A tryptophan sits on a loop of the target, a class I SAM-dependent methyltransferase, offering its broad indole ring to a binder. Beside it, leucine, proline, valine and tyrosine side chains form a largely hydrophobic surface with charged residues around the edges.

The target sequence is: MTLGTVLYTLCRKVKPDVVIETGVASGVSSSYILCGLHENNNGVLYSIDLSWREGQSGWLVPDYLRYRWQLIMGRSSDKLPPLLGGLKTIDIFLHDSEHTYQNMLFEYQAAWTHLRPGGLLLSHNIDTNNAFPDFCESVGLKGHVLDNLGGLLKN

The starting minibinder, 68 residues long, is: MTKSEFIAFILKDEDEETANDVYKMVKGIKKKPFTEEQKEQIAEEFFEGDDSPLGRRKRRELVKFLSE

This is the structural model for those sequences.
Amino acid sequence: MTLGTVLYTLCRKVKPDVVIETGVASGVSSSYILCGLHENNNGVLYSIDLSWREGQSGWLVPDYLRYRWQLIMGRSSDKLPPLLGGLKTIDIFLHDSEHTYQNMLFEYQAAWTHLRPGGLLLSHNIDTNNAFPDFCESVGLKGHVLDNLGGLLKN
Amino acid sequence: MTKSEFIAFILKDEDEETANDVYKMVKGIKKKPFTEEQKEQIAEEFFEGDDSPLGRRKRRELVKFLSE
């Protein structure tokens, strides 16, 4: 099972109202999430990305899925806090932006306070540093790992 | 590659509903002419984290699919 099909399946099971992802690149993960929201007939994906080239974030996302998609260009440090403040409560957060310890921990901490009970914190590339296990320890919960994808369920 | 062939090789471990939904999504992607760099990036992102011989073959087959 690939990262994309995991994301699709989680969206189909959770039926979220609000999904946030950081890091879009070509838009494969975005497409899988949006596919799940489309089939649920529910929810919005908010994506934050720092485009490598102007106009390239999510360039492969199919047109028929874009109606549930809001793309926000900028750094997570600048865009994530005000987005969370406006949304107040989110159902799923996916980290897939810069894989440095500092950025990963920042994103986890920012998203966690806005995740609803039963919400999911997801992180890609958790094998690059200790940010994900350190965060799980800091909130006293046990994370789950599938390959290099980490998942933490909020009680 | 036909829908049946794509599902049977690329999506073989998925239930029928998931496979059909994902295939529709991939068909939506394929409508665009891509550079070789773009095709390689798509394939790498689809199968990120699977460095097995099967994962590498799936990447090659997806690039072929995107080129068809």
């Amino acid at each position: 099972m690939t990262l994309g099909t995991v994301l699709y399946t989680l969206c189909r099971k959770v039926k979220p109202d609000v999904v946030i992802e950081t890091g879009v690149a070509s838009g494969v993960s975005s497409s899988y999430i949006l596919c799940g929201l489309h089939e649920n007939n529910n929810g919005v994906l908010y994506s934050i990305d720092l485009s490598w080239r102007e106009g390239q974030s999510g360039w492969l996302v199919p047109d028929y899925l874009r109606y549930r998609w809001q793309l926000i260009m900028g750094r997570s440090s600048d865009k994530l806090p005000p987005l969370l403040g406006g949304l107040k409560t989110i159902d799923i957060f996916l980290h897939d932006s810069e894989h440095t310890y500092q950025n990963m921990l920042f994103e986890y901490q920012a998203a966690w306070t806005h995740l609803r009970p039963g919400g999911l914190l997801l992180s890609h590339n958790i094998d690059t540093n200790n940010a994900f296990p350190d965060f799980c320890e800091s909130v006293g919960l046990k994370g789950h790992v599938l390959d290099n994808l980490g998942g933490l369920l909020k009680n | 590659m036909t829908k049946s062939e794509f599902i049977a090789f690329i999506l073989k471990d998925e239930d029928e509903e998931t496979a059909n939904d994902v295939y529709k999504m991939v068909k939506g992607i394929k409508k665009k002419p891509f550079t070789e760099e773009q095709k390689e990036q798509i394939a790498e992102e689809f199968f990120e984290g699977d460095d097995s011989p099967l994962g590498r073959r799936k990447r090659r087959e997806l690039v072929k699919f995107l080129s068809e």

Every structure and every verdict on binding here comes from computation, with no experiment behind it.

The binder meets this surface mainly through its second and third helices and the loop between them. The second helix runs from the target's Tyr8 and Arg12, past Tyr32, to Leu60 and Pro62. The loop and third helix gather around the target's Trp59 and reach on to Ser26 and Val28. Each design makes a few edits to the best binder so far, called the parent sequence.

The first design pairs Val22Asp with Glu45Lys. Versus the parent sequence, it is probably a far weaker binder. In the parent, binder Val22 rests against target Tyr32, while binder Glu45 hydrogen-bonds to target Ser26 and lies against Val28. The variant cannot be placed reliably on the target. Putting a charge into a hydrophobic contact could be costly, as could swapping a hydrogen-bond acceptor for a donor. Neither edit is kept.

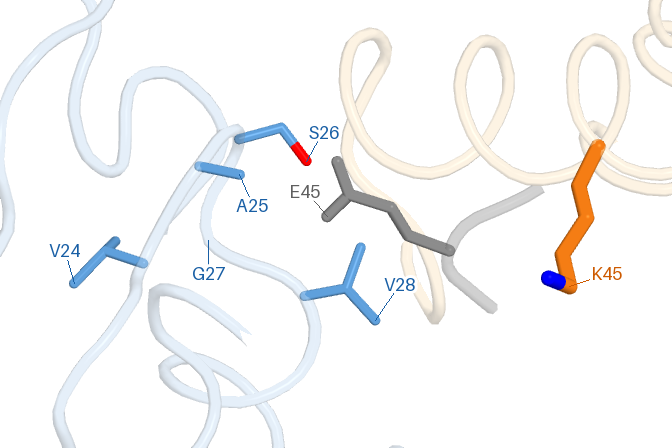
Glu45Lys laid onto the parent's pose, with the old side chain in gray, the new one in orange and target residues Val24 through Val28 in blue. Dashes in these pictures mark polar contacts in a single prediction; only those that persist from model to model count as bonds in the text.

With Thr18Asp, Lys24Tyr and Phe46Trp, the predicted strength of binding holds about level. Binder Asp18 meets target Tyr8 as threonine does. Binder Trp46 keeps the contacts with target Val28 and Tyr32 and adds a hydrogen bond to the latter, but binder Tyr24 only grazes target Tyr64, where the lysine packs. Small gains and losses may cancel, and the parent stays.

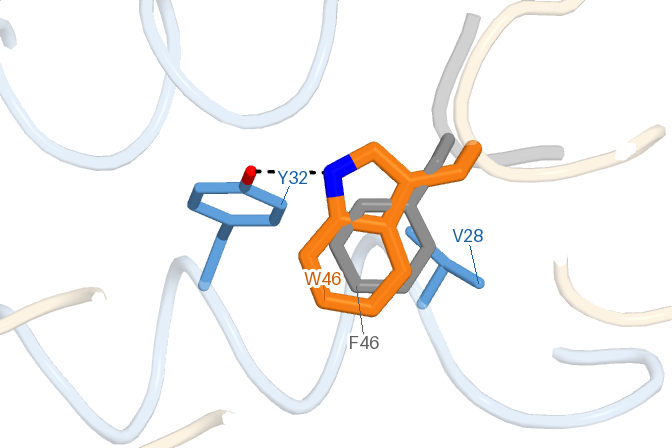
Phe46Trp beside target Val28 and Tyr32.

Thr18Val with Phe34Tyr appears highly beneficial to predicted binding. The partners are unchanged: binder position 18 lies against target Tyr8, and position 34 against target Trp59, so the contacts alone do not explain the gain. Valine replaces threonine's hydroxyl with a methyl, which may suit an aromatic neighbour, but the tyrosine could matter as much. Both edits enter the parent sequence.

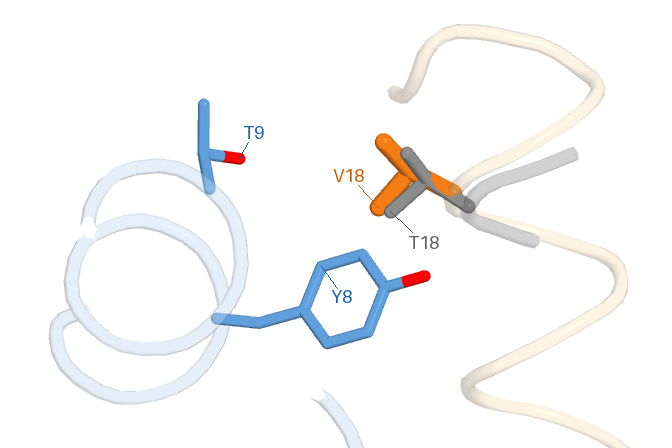
Thr18Val with target Tyr8 and Thr9.

The design carrying Tyr34His and Ile42Leu is expected to bind more weakly than this new parent. Histidine still reaches target Trp59. Binder Ile42, however, spans target Trp59 and Leu60, whereas leucine touches only Leu60, and binder Gln41 also loses its contact with Trp59. Thinner packing around the indole is a plausible cause. The edits are dropped.

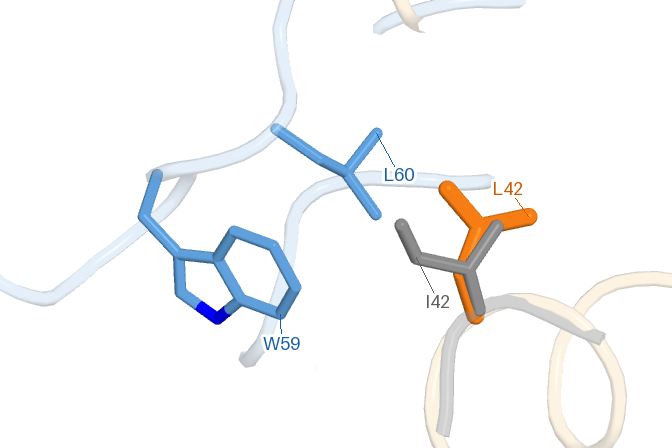
Ile42Leu next to target Trp59 and Leu60.

For Glu17Lys with Phe46Asn, computed binding strength shrinks sharply, and no dependable bound structure emerges. In the parent, binder Glu17 forms a salt bridge with target Arg12, and binder Phe46 covers target Val28 and Tyr32. Lysine would face a like charge, and a small polar asparagine would cover much less hydrophobic surface. The parent stands.

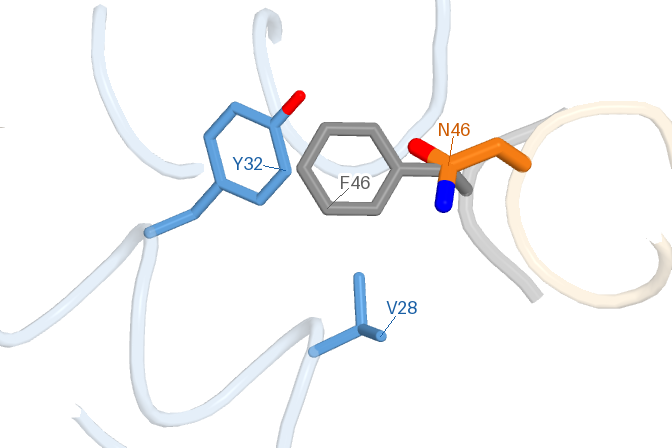
Phe46Asn laid onto the parent's pose, by target Val28 and Tyr32.

Glu17Asp with Glu45Gln appears very detrimental to modelled binding and is set aside. Both edits look conservative, yet the binder's placement becomes uncertain. Aspartate keeps the charge but may be too short to reach target Arg12, while glutamine keeps the length but removes the charge beside target Ser26.

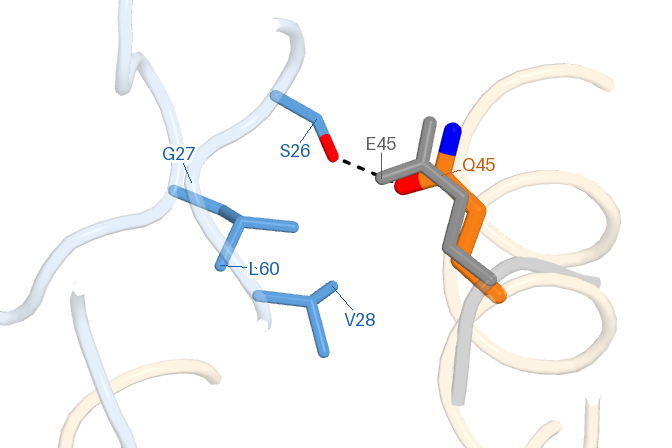
Glu45Gln among target Ser26, Gly27, Val28 and Leu60.

Lys24Glu, Met25Phe and Gln41Glu together probably make a far weaker binder than the parent, which is retained. Binder Met25 nestles against target Ser31, Tyr32 and Cys35, with a backbone hydrogen bond to Tyr64. Binder Lys24 and Gln41 lean on target Tyr64 and Trp59, respectively. The variant has no trustworthy pose to inspect, but a rigid ring may not fit where flexible methionine does, and the new Glu24 could repel target Glu39.

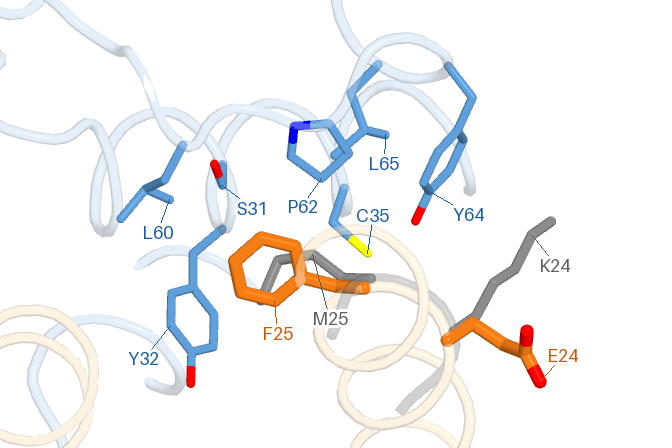
Met25Phe and Lys24Glu with target residues including Ser31, Tyr32, Cys35 and Tyr64.

When Glu17Asp is paired with Ile42Phe, predicted binding strength falls steeply. Aspartate loses the salt bridge to target Arg12, and phenylalanine lies against target Val28 and Leu60, leaving Trp59. Binder Phe46 comes off Val28, while binder Met25 and Lys32 lose backbone hydrogen bonds with target Tyr64 and Val61. The larger ring may be crowding its neighbours. Neither edit is kept.

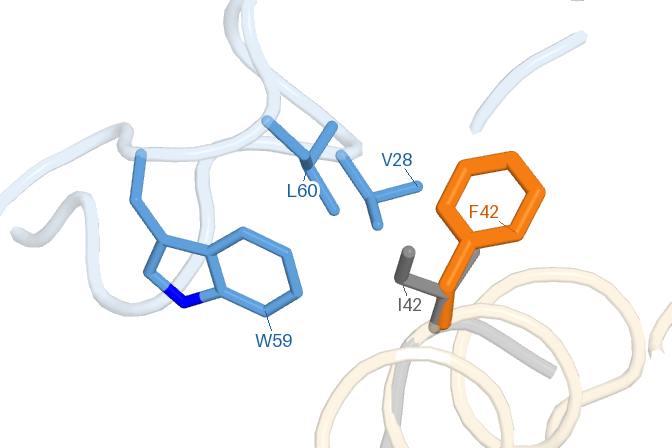
Ile42Phe with target Val28, Trp59 and Leu60.

Asp21Gly with Glu45Gln is predicted to be highly detrimental to binding. Binder Asp21 hydrogen-bonds to target Tyr8 and pairs with Arg12, despite sitting near the like charge of Glu39. Glycine merely brushes target Tyr8 and Cys35, and it tends to destabilize helices. Binder Gln45 keeps the bond to target Ser26 but leaves Val28. Elsewhere, binder Phe46 and Phe47 gain contacts while Val22, Ile29 and Lys32 lose some, suggesting a shifted fit. The parent is unchanged.

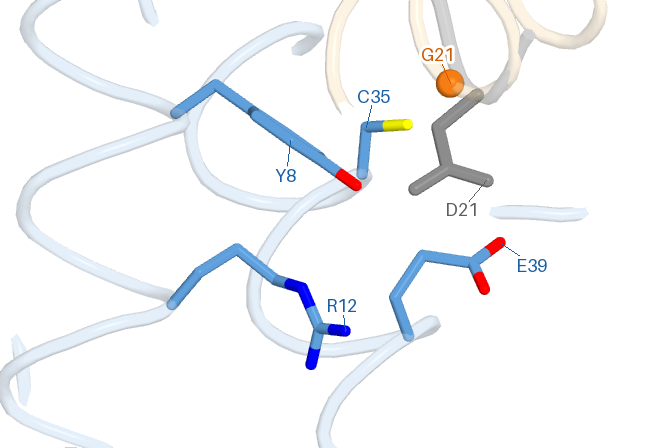
Asp21Gly near target Tyr8, Arg12, Cys35 and Glu39.

Versus the parent sequence, the Lys24Arg and Tyr34His design is probably an equally good binder. Arginine stays against target Tyr64 and adds a salt bridge to Glu39, while histidine keeps the contact with target Trp59. The bridge may be worth little, or it may offset a cost of the histidine. The edits are not adopted.

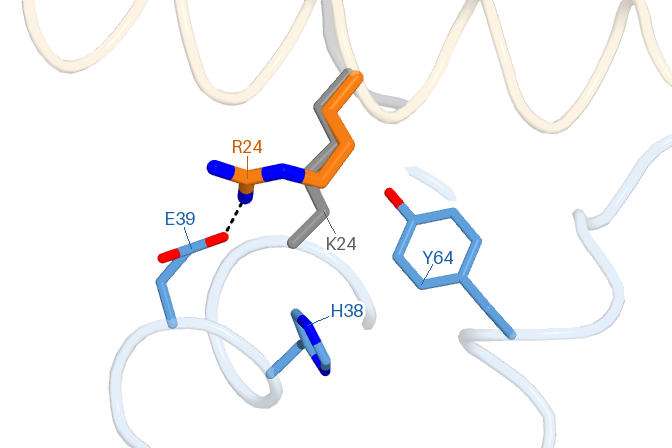
Lys24Arg with target His38, Glu39 and Tyr64.

For Gln41Gly with Glu48Ile, the expected strength of binding drops a long way. Binder Gln41 rests on target Trp59 and binder Glu48 just skims target His124; neither replacement holds a steady contact. That is little to lose for so large an effect, so glycine may also be loosening the third helix. The parent stays.

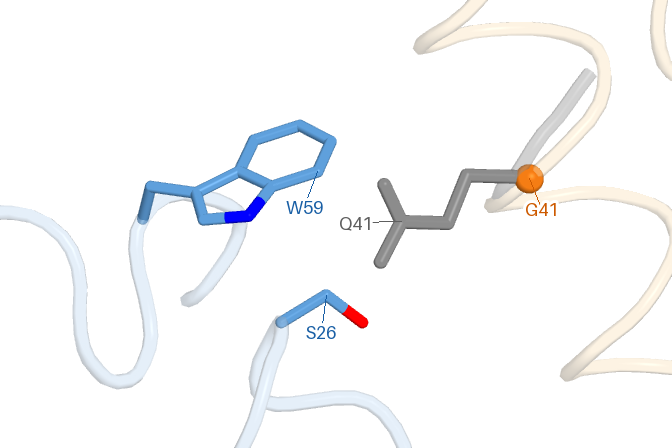
Gln41Gly near target Ser26 and Trp59.

The combination of Lys24Ile, Ile42Phe and Glu45Thr appears very detrimental to predicted binding. Binder Ile24 only grazes target Tyr64, and binder Thr45 touches target Val28 without the glutamate's hydrogen bond to Ser26. Binder Phe42 again trades target Trp59 for Val28, which binder Phe46 again loses. The ring may be too bulky for this spot, and threonine too short to reach the serine. All three edits are dropped.

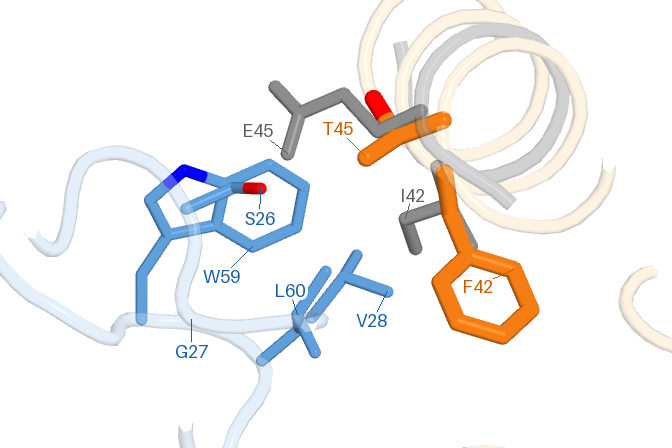
Ile42Phe and Glu45Thr with target Ser26, Val28, Trp59 and Leu60.

Versus the parent sequence, the Pro33Glu and Glu48Arg design is predicted to be the stronger binder. Where glutamate hardly reaches target His124, binder Arg48 packs against it, hydrogen-bonds to it and forms a salt bridge with target Asp96. A long, positive side chain seems well matched to this acidic spot. Binder position 33 has no lasting contact either way, though removing a proline could relax the loop and contribute. Binder Tyr34 also gains target Leu60 and binder Phe47 gains target Thr2, while Gln41 lets go of the target's Trp59. Both edits are carried forward, joining Val18 and Tyr34 in the parent sequence.

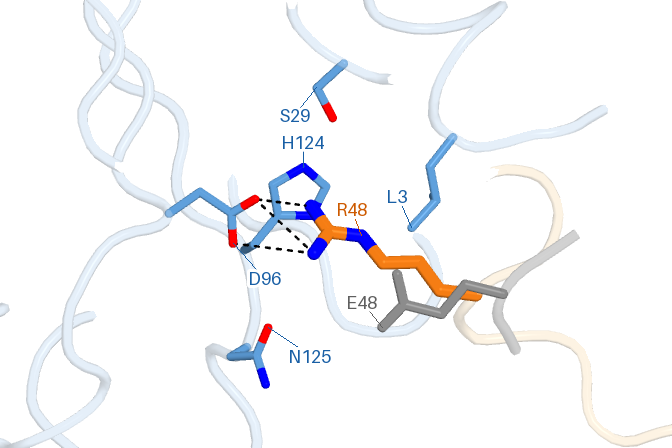
Glu48Arg with target Asp96, His124 and Asn125.

For Ile29Glu with Glu45Leu, predicted binding strength shrinks greatly, and the binder finds no convincing position. Binder Ile29 normally covers target Leu60 and Pro62, an unwelcoming place for a charge, and leucine cannot reproduce the glutamate's hydrogen bond to target Ser26. Neither edit is kept.

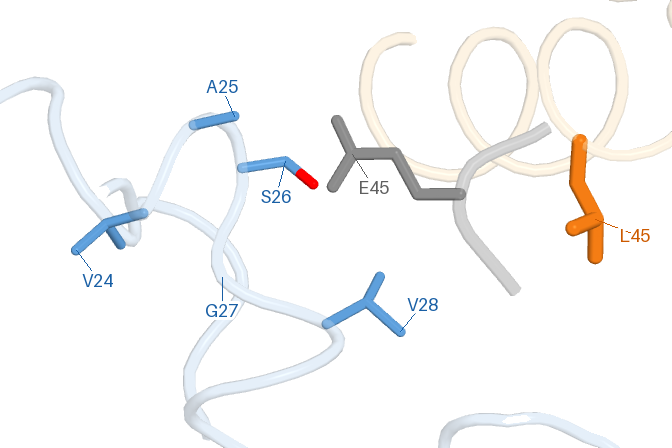
Glu45Leu laid onto the parent's pose, beside target Val24 through Val28.

Ile42Val, Phe46Gln and Arg48Tyr appear severely detrimental to modelled binding, leaving the pose uncertain. Valine offers less bulk to target Trp59 and Leu60, glutamine removes the ring from target Val28 and Tyr32, and tyrosine has no charge for target Asp96. Any of these could hurt, and the parent stands.

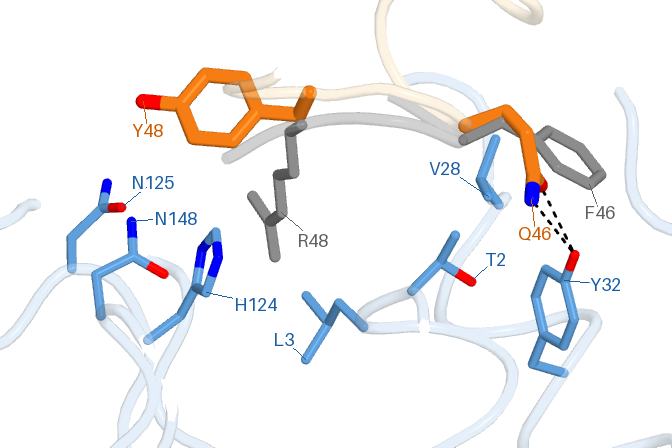
Arg48Tyr and Phe46Gln with target Val28, Tyr32, His124 and Asn125.

Versus the parent sequence, the design with Ile10Met, Lys24Arg and Lys32Gln is probably the stronger binder. Binder Arg24 exchanges packing on target Tyr64 for a salt bridge with Glu39. Binder Gln32 keeps a hydrogen bond to the target's Trp59 backbone, giving up another to Val61 and a salt bridge with Asp63, but it also removes a positive charge near target Arg66. Binder position 10 makes no steady target contact before or after. The gain cannot be assigned to one edit, and all three are kept.

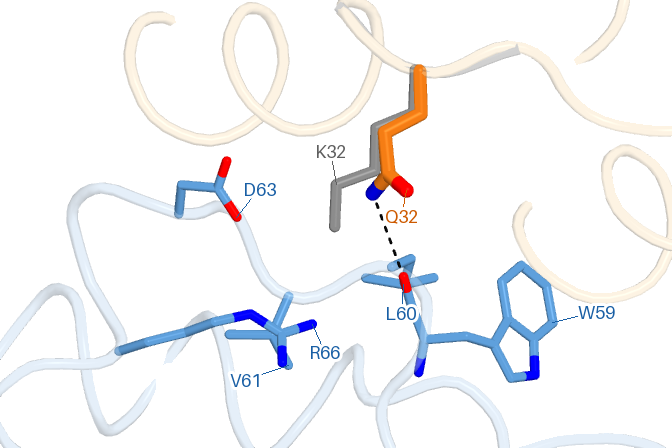
Lys32Gln with target Trp59, Val61, Asp63 and Arg66.

With Val26Ala and Arg48Glu, computed binding strength falls sharply. Glutamate still touches target His124 but loses the arginine's salt bridge to Asp96 and its hydrogen bond, in this parent, to Asn125. Binder Glu14 also leaves target Met1. Binder position 26 has no stable target partner, so alanine might act through the binder's own packing. The parent stays.

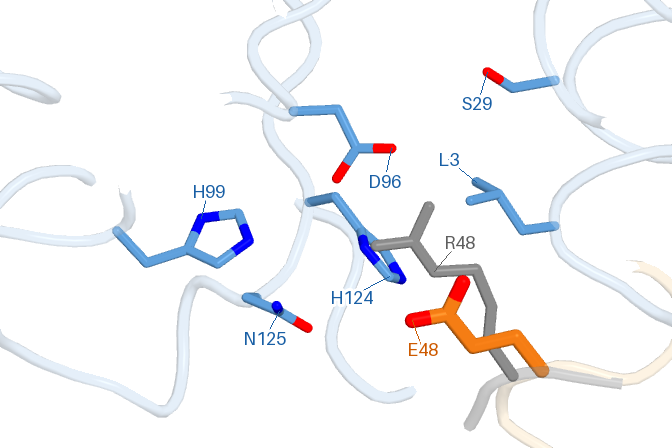
Arg48Glu near target Asp96, His99, His124 and Asn125.

Phe9Leu with Lys12Leu appears strongly detrimental to predicted binding and is discarded. Neither binder position steadily touches the target, and the loss of binder Arg48's hydrogen bond to target Asn125 hardly explains so large a drop. These residues may help support the binder's fold.

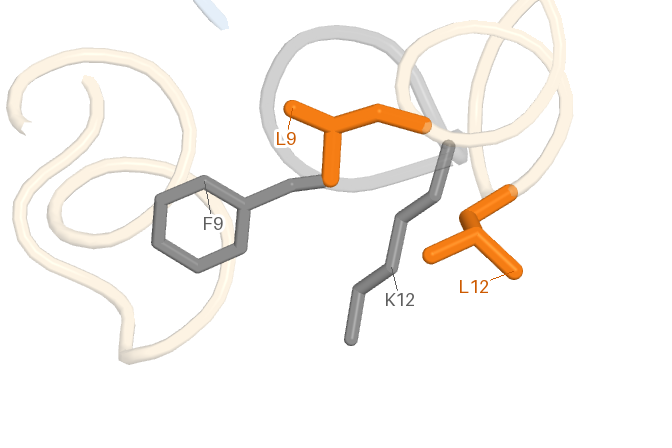
Phe9Leu and Lys12Leu, with no target residue close enough to draw.

Arg48Glu with Leu54Glu probably gives a weaker binder than the parent, which is retained. Binder Glu48 only brushes target His124, with the links to Asp96 and Asn125 gone, and binder position 54 has no regular target contact in either form. Binder Gln41 regains target Trp59, but binder Glu14 and Phe47 lose target Met1 and Thr2. Reversing the charge near the target's Asp96 is again a likely cost.

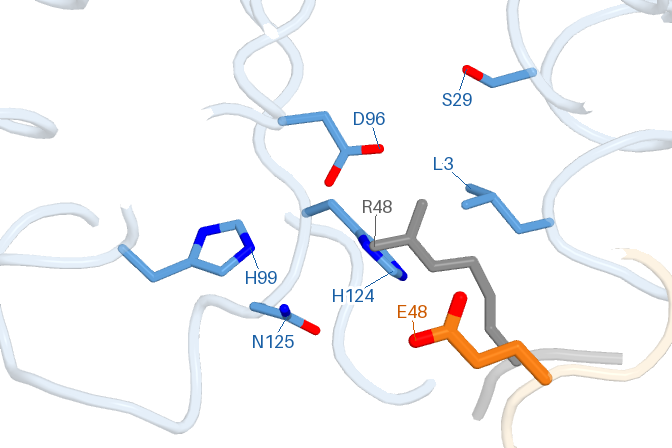
Arg48Glu with target Leu3, Asp96, His124 and Asn125.

The best design overall carries Ile10Met, Thr18Val, Lys24Arg, Lys32Gln, Pro33Glu, Phe34Tyr and Glu48Arg. It has a confidently modelled interface and is predicted to bind far better than the start.

Its sequence is: MTKSEFIAFMLKDEDEEVANDVYRMVKGIKKQEYTEEQKEQIAEEFFRGDDSPLGRRKRRELVKFLSE

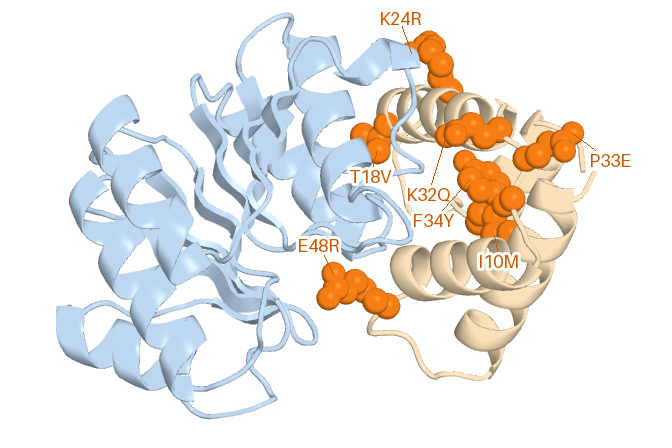
The final complex, with the target in pale blue, the binder in pale orange and side chains that differ from the start as orange spheres.

The predictions favor a closely fitted hydrophobic centre: binder Val18 on target Tyr8, Val22 and Met25 around target Tyr32, Ile29 on target Leu60 and Pro62, and Tyr34 and Ile42 on target Trp59 and Leu60. Binder position 46 suits an aromatic ring over target Val28 and Tyr32. At the edges, they favor complementary polar groups: binder Glu17 and Asp21 for target Arg12, Glu45 for target Ser26, and Arg48 for target Asp96. Binder positions 24 and 32 seem more flexible, with arginine and glutamine in the best design.

Because the edits always come in groups, each preference is an inference. Taken together, the predictions argue against polar side chains at binder positions 22, 29 and 46, reshaping Met25 or Ile42, replacing the acids at 17, 21 and 45, an acid at 48, and glycine in the contact helices. They also favor caution with residues such as Phe9 and Lys12, which may matter without touching the target.